The target is a PH domain-containing protein from Erwiniaceae, and the sequence used here may be just one domain of it. The site lies mostly on β-strands, with neighbouring helices contributing, and mixes hydrophobic side chains with polar and charged ones.

Target sequence: MRKRIPVSSVPDEENESEWISLIQRIIPKIETELTGSLLWYSQNAQYVPGSVKIISVEQTEPSGYKMTYSFCWNVFNACLDIDADETTIQSVNFESRPDALIFDFIDTERAAAADEL

The binder is an antibody Fv, which starts as: VH: QVQLVESGGGVVRPGRSLRLSCAASGFTLKGKLMNWVRQAPGKGLEWVAYIINPEFDIYYRDSVKGRFTISRDDSKNTLYLQMNSLRTEDTAVYYCARMIAPVYHGGRFEVNDDVWGLGTTVTVSS VL: DIVMTQSPLSLSVTPGEPASISCRSSQSLLDILGLNYLDWYLQKPGHSPQLLIYLGSSRASGVPDRFSGSGSGTEYTLKISRVEAEDVGVYYCMQSRKPPYTFGQGTKLEIK

Numbering runs sequentially along each chain and follows no antibody scheme. Binder residues are marked VH or VL. All structures and outcomes here come from computation, and none has been measured in an experiment. Each design is built on the best one so far, the incumbent, and compared with it.

Following VL I32R, the antibody is predicted to bind about as strongly as before. In CDR-L1, the isoleucine rests against target W73. Arginine keeps that contact, extends to V75 and E86, and makes both a salt bridge and a backbone hydrogen bond with E86, while VH Y104 loses touch with target I106. The cost of ordering and desolvating a long, charged side chain may cancel the gains. The starting design remains the incumbent.

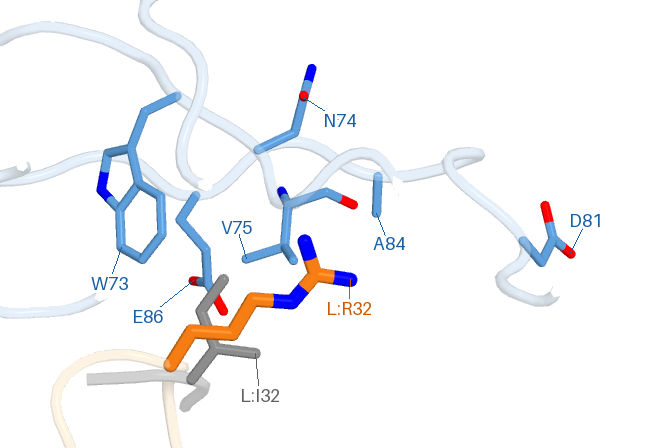
VL I32R beside target W73, V75 and E86, with the old side chain in gray, the new one in orange and target residues in blue. These views use one predicted model apiece and draw its polar contacts as dashes; the description keeps to bonds found in a majority of the models.

The short version for VH H105T: likely much worse binding. This CDR-H3 histidine lies against target K66, S91 and V92, and hydrogen-bonds to both the backbone and the side chain of S91. With threonine, the complex cannot be modelled with confidence, so there are no new contacts to interpret. Threonine can also hydrogen-bond, but it probably lacks the reach and shape of the imidazole ring. Histidine stays.

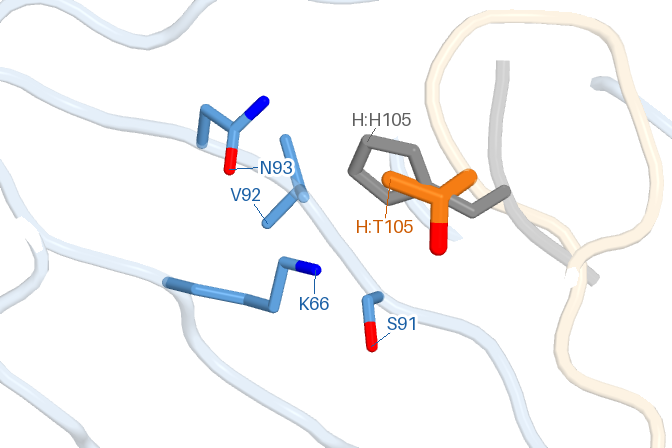
VH H105T with target K66, S91, V92 and N93.

The design with VL P99A is a predicted match for the incumbent. Neither proline nor alanine at this CDR-L3 position makes lasting contact with the target, and the loop apparently tolerates losing proline's backbone constraint. The change is not carried forward.

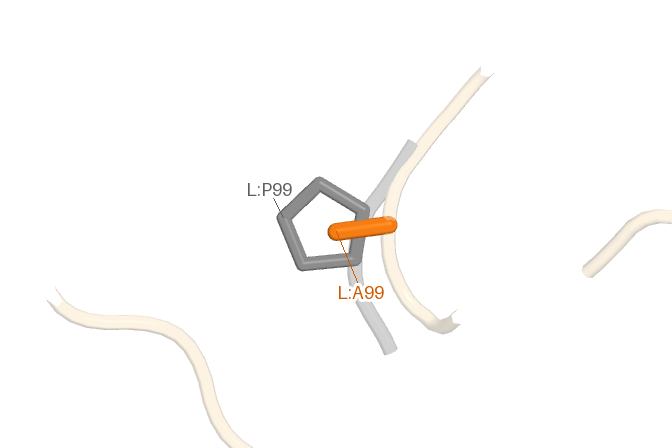
VL P99A, with no target residue near enough to be drawn.

Here's my read on VH F109L: probably a large gain in affinity. This CDR-H3 residue has no consistent contact with the target before or after, so its own contacts do not explain the result. Elsewhere, VH N53 gains a hydrogen bond to the backbone of target I55, and VH Y104 comes away from target I106. One possibility is that the smaller hydrophobic side chain lets the binding loops settle into a better arrangement. This design becomes the incumbent.

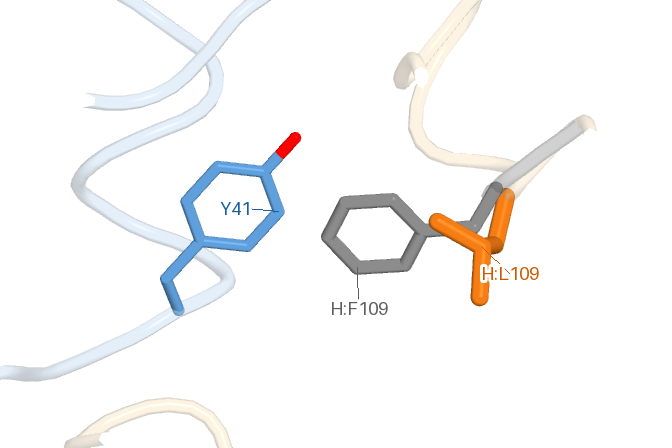
VH F109L with target Y41.

For the VH G31S variant, the computed verdict is an impaired binder. The CDR-H1 glycine only grazes target I55 and S56, and serine does the same, so the contacts offer no explanation. Glycine permits backbone angles that are costly for other residues, and the loop may rely on that freedom. Glycine is kept.

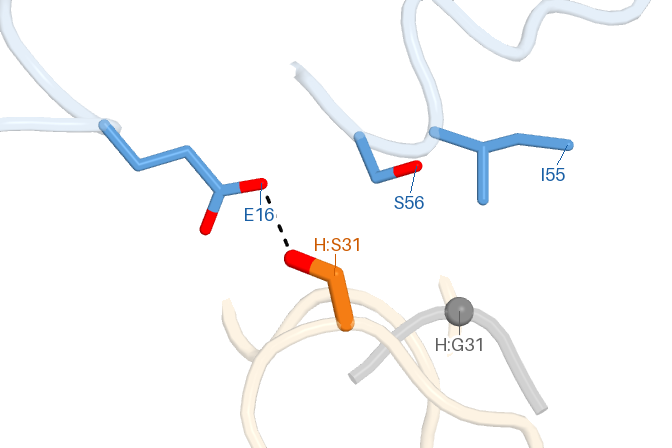
VH G31S near target E16, I55 and S56.

Following VH Y104W, modelled binding is about as strong as before. This CDR-H3 tyrosine sits against target Y41, T88 and Q90, while its backbone hydrogen-bonds to the backbones of target I89 and S91, much as neighbouring β-strands pair. Tryptophan preserves the pairing and the Q90 contact but gives up Y41 and T88. That suggests the main chain matters more here than the choice between these two rings. The incumbent keeps its tyrosine.

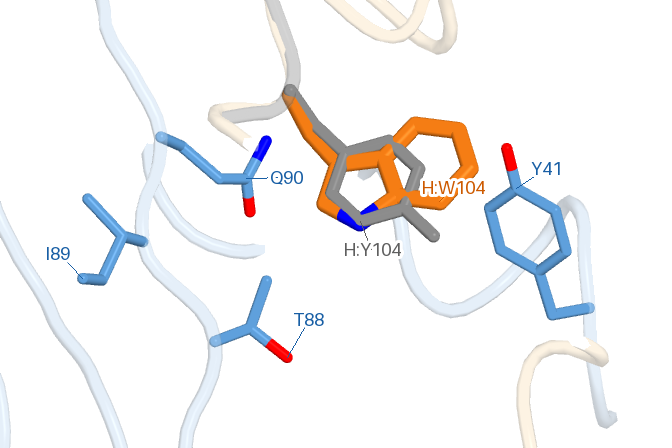
VH Y104W among target Y41, T88, I89 and Q90.

In short, VH K30S likely gives better binding. The CDR-H1 lysine lies along target E16, a helix residue, and forms a salt bridge with it. Serine makes a hydrogen bond to E16 instead, and VH Y104 loses its contact with target Y41. Surface salt bridges are often worth little because water competes for both charges, and serine may engage the same glutamate without having to immobilize a long side chain. The change joins VH F109L in the new incumbent.

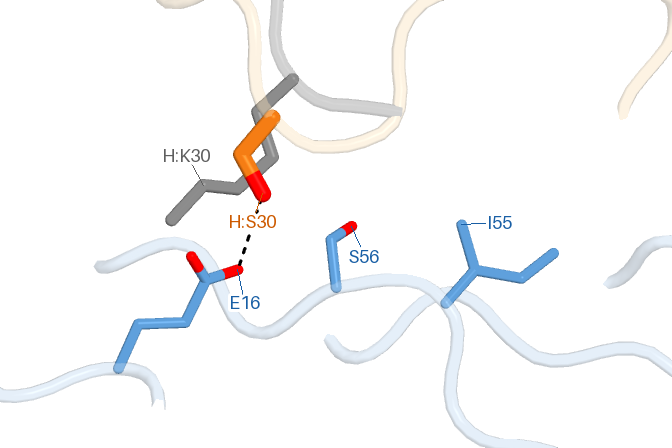
VH K30S with target E16, I55 and S56.

The design with VH V103F is a weaker predicted hit than the incumbent. Valine, in CDR-H3, fits against target I89 and Q90. Phenylalanine keeps I89 but trades Q90 for S91, and the salt bridge between VH E110 and target K66 disappears. The ring may be too bulky to sit beside this strand without shifting the rest of the loop. Valine stays.

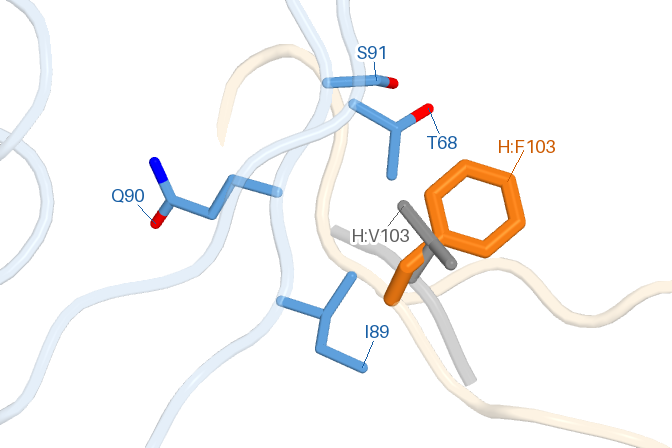
VH V103F beside target T68, I89, Q90 and S91.

My read on VH N53Y together with VH V103T is a probable loss in affinity. In CDR-H2, the asparagine hydrogen-bonds to the backbone of target I55, whereas tyrosine merely brushes target I20, I54 and I55. VH F56 also loses its contact with I55. In CDR-H3, threonine keeps valine's contacts with target I89 and Q90, but replaces a methyl group with a hydroxyl near a hydrophobic partner. Either the lost hydrogen bond or the added polarity could be responsible, and this design cannot separate them. Neither change is kept.

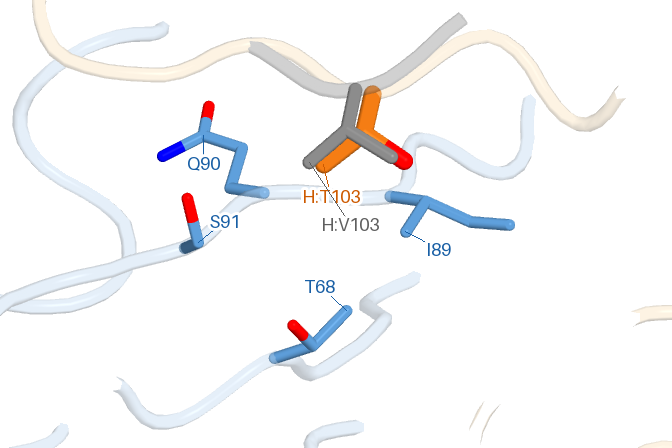
VH V103T with target T68, I89, Q90 and S91.

For the VL D31S variant, the predicted verdict is an equivalent binder. The CDR-L1 aspartate puts a negative charge close to target E86. Serine removes that charge and makes only glancing contact with the glutamate. The repulsion is perhaps mild to begin with, screened by water or offset by VL R97, which forms a salt bridge with E86. The incumbent is unchanged.

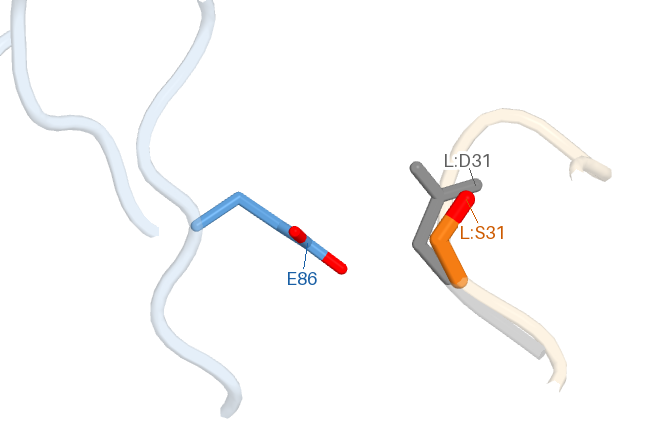
VL D31S next to target E86.

Following VH I52L and VH G107L together, the antibody is expected to bind more strongly. In CDR-H2, the isoleucine hardly reaches target I55, while leucine packs against it. In CDR-H3, the glycine only skims target W40 and I106, while leucine nestles against both and against S37, covering a largely hydrophobic patch where a helix meets a loop.

Hydrogen bonds appear nearby as well: VH N53 bonds to the backbone of target I54, and the backbones of VH Y104 and VH G106 bond to target Q90. VH H105 stops packing against target S91 but keeps its hydrogen bonds there. Better filling of nonpolar gaps plausibly explains the gain, although neither leucine can be credited alone. Both pass into the new incumbent.

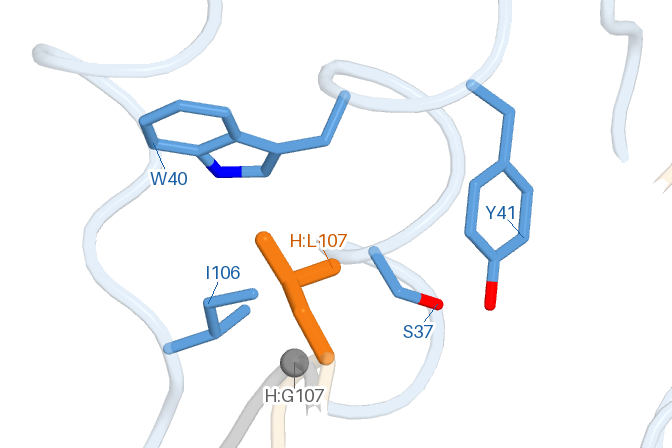
VH G107L with target S37, W40, Y41 and I106.

The short version for VH G31L: likely worse binding. Where glycine lightly touches target I55 and S56, leucine presses against S56 and E58. These are polar partners, poorly suited to a hydrophobic side chain. Polarity is unlikely to be the whole story, however, since small, polar serine also scores as a loss here. A need for glycine's flexibility or minimal size would fit both results, and glycine stays.

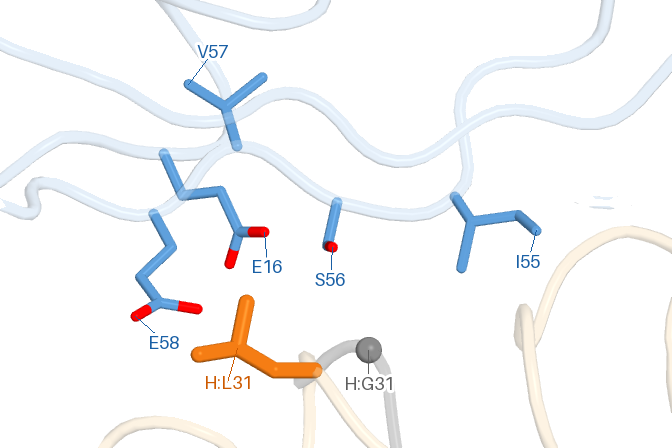
VH G31L near target E16, I55, S56 and E58.

The design with VH V103L and VL R97H is a far weaker predicted hit than the incumbent. In CDR-H3, leucine retains valine's contact with target I89 but loses Q90, and VH L107 comes away from target I106. In CDR-L3, the arginine's salt bridge to target E86 is gone, and histidine, shorter and mostly uncharged at neutral pH, finds no stable partner on the target. Two parts of the interface are disturbed at once, so the share due to each change is unknown. Both are dropped.

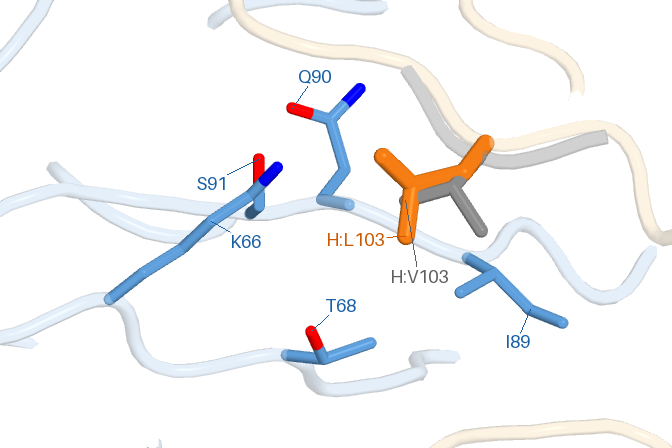
VH V103L beside target K66, T68, I89, Q90 and S91.

Here's my read on VH F56Y: probably no real difference. Both rings lie against target K53 from this CDR-H2 position, and tyrosine adds a hydrogen bond to the backbone of target I54. Such a bond may do little more than replace those the two groups already make with water. Phenylalanine remains.

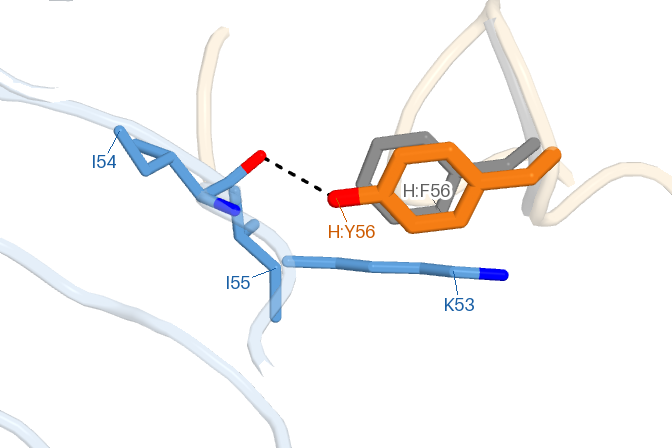
VH F56Y with target K53, I54 and I55.

For the VH H105G variant, the computed verdict is a severely impaired binder. Histidine's hydrogen bonds to target S91 and its packing against V92 vanish, and glycine makes no lasting contact in their place. VH Y104 also loses its backbone hydrogen bond to target Q90, and VL I32 leaves target A84. A new hydrogen bond from VH T28 to target E58 and a contact between VH L107 and target Y41 do not compensate. Taken with the threonine result, this suggests that the histidine anchors CDR-H3 on the strand. It is retained.

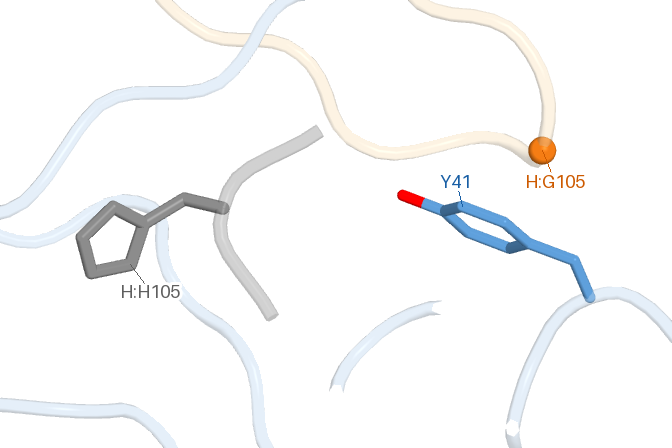
VH H105G with target Y41, showing the old binder laid onto the new pose.

Following VH L52M, predicted binding is about as strong as before. Methionine keeps leucine's contact with target I55 and also reaches I89. VH K32 gains a salt bridge to target E58 and VH F56 meets target I54, but VH N53 loses its hydrogen bond to the I54 backbone. These exchanges seem to balance, perhaps partly because flexible methionine costs more to hold still. Leucine stays.

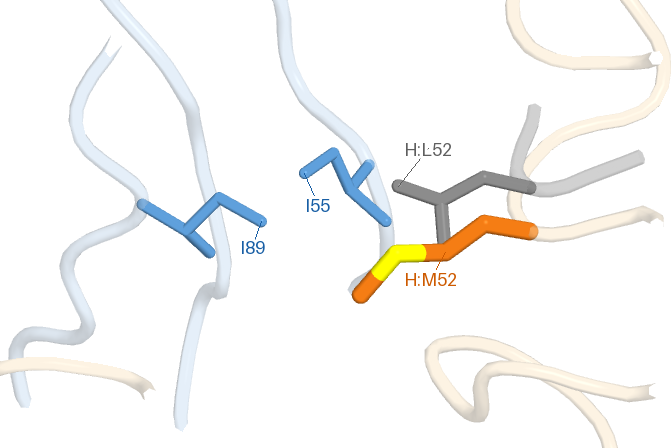
VH L52M with target I55 and I89.

The best design overall carries VH K30S, I52L, G107L and F109L, with VL unchanged. It is predicted to bind far better than the start, and its interface is modelled with confidence.

Its sequence: VH: QVQLVESGGGVVRPGRSLRLSCAASGFTLSGKLMNWVRQAPGKGLEWVAYILNPEFDIYYRDSVKGRFTISRDDSKNTLYLQMNSLRTEDTAVYYCARMIAPVYHGLRLEVNDDVWGLGTTVTVSS VL: DIVMTQSPLSLSVTPGEPASISCRSSQSLLDILGLNYLDWYLQKPGHSPQLLIYLGSSRASGVPDRFSGSGSGTEYTLKISRVEAEDVGVYYCMQSRKPPYTFGQGTKLEIK

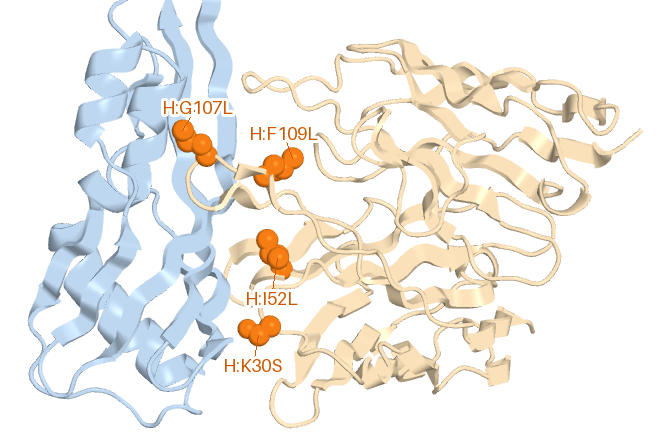
The whole final complex, with the target in pale blue, the binder in pale orange and the side chains that differ from the start as orange spheres.

The predictions favor a binder that lays CDR-H3 along the target strand from T88 to V92. Histidine at VH 105 is the clearest preference, hydrogen-bonding to target S91 and resting on V92. VH 104 pairs with the strand through its backbone and accepts tyrosine or tryptophan. Compact valine suits VH 103: phenylalanine fares worse, while threonine and leucine appear only in losing pairs of changes. At VH 109, leucine is strongly favored over phenylalanine despite making no consistent contact.

Around that core, the predictions favor leucines at VH 52 and VH 107, introduced as a pair, to cover target I55 and the patch of S37, W40 and I106. Methionine serves about equally at VH 52. In CDR-H1 they favor small residues, with serine at VH 30 facing target E16 and glycine at VH 31. The best design also keeps VH N53 bonded to the target backbone, an aromatic ring at VH 56 against target K53, VL I32 and VL L33 on target W73, and salt bridges from VH E110 to target K66 and from VL R97 to target E86.

The things to avoid, by these predictions, are shrinking VH H105, adding a side chain at VH 31 and putting a bulky ring at VH 103. Replacing VH N53 or VL R97 is also suspect, though neither is tested alone. Extra polar contacts at VL 32 or VH 56, like removing the charge at VL 31, bring no expected gain.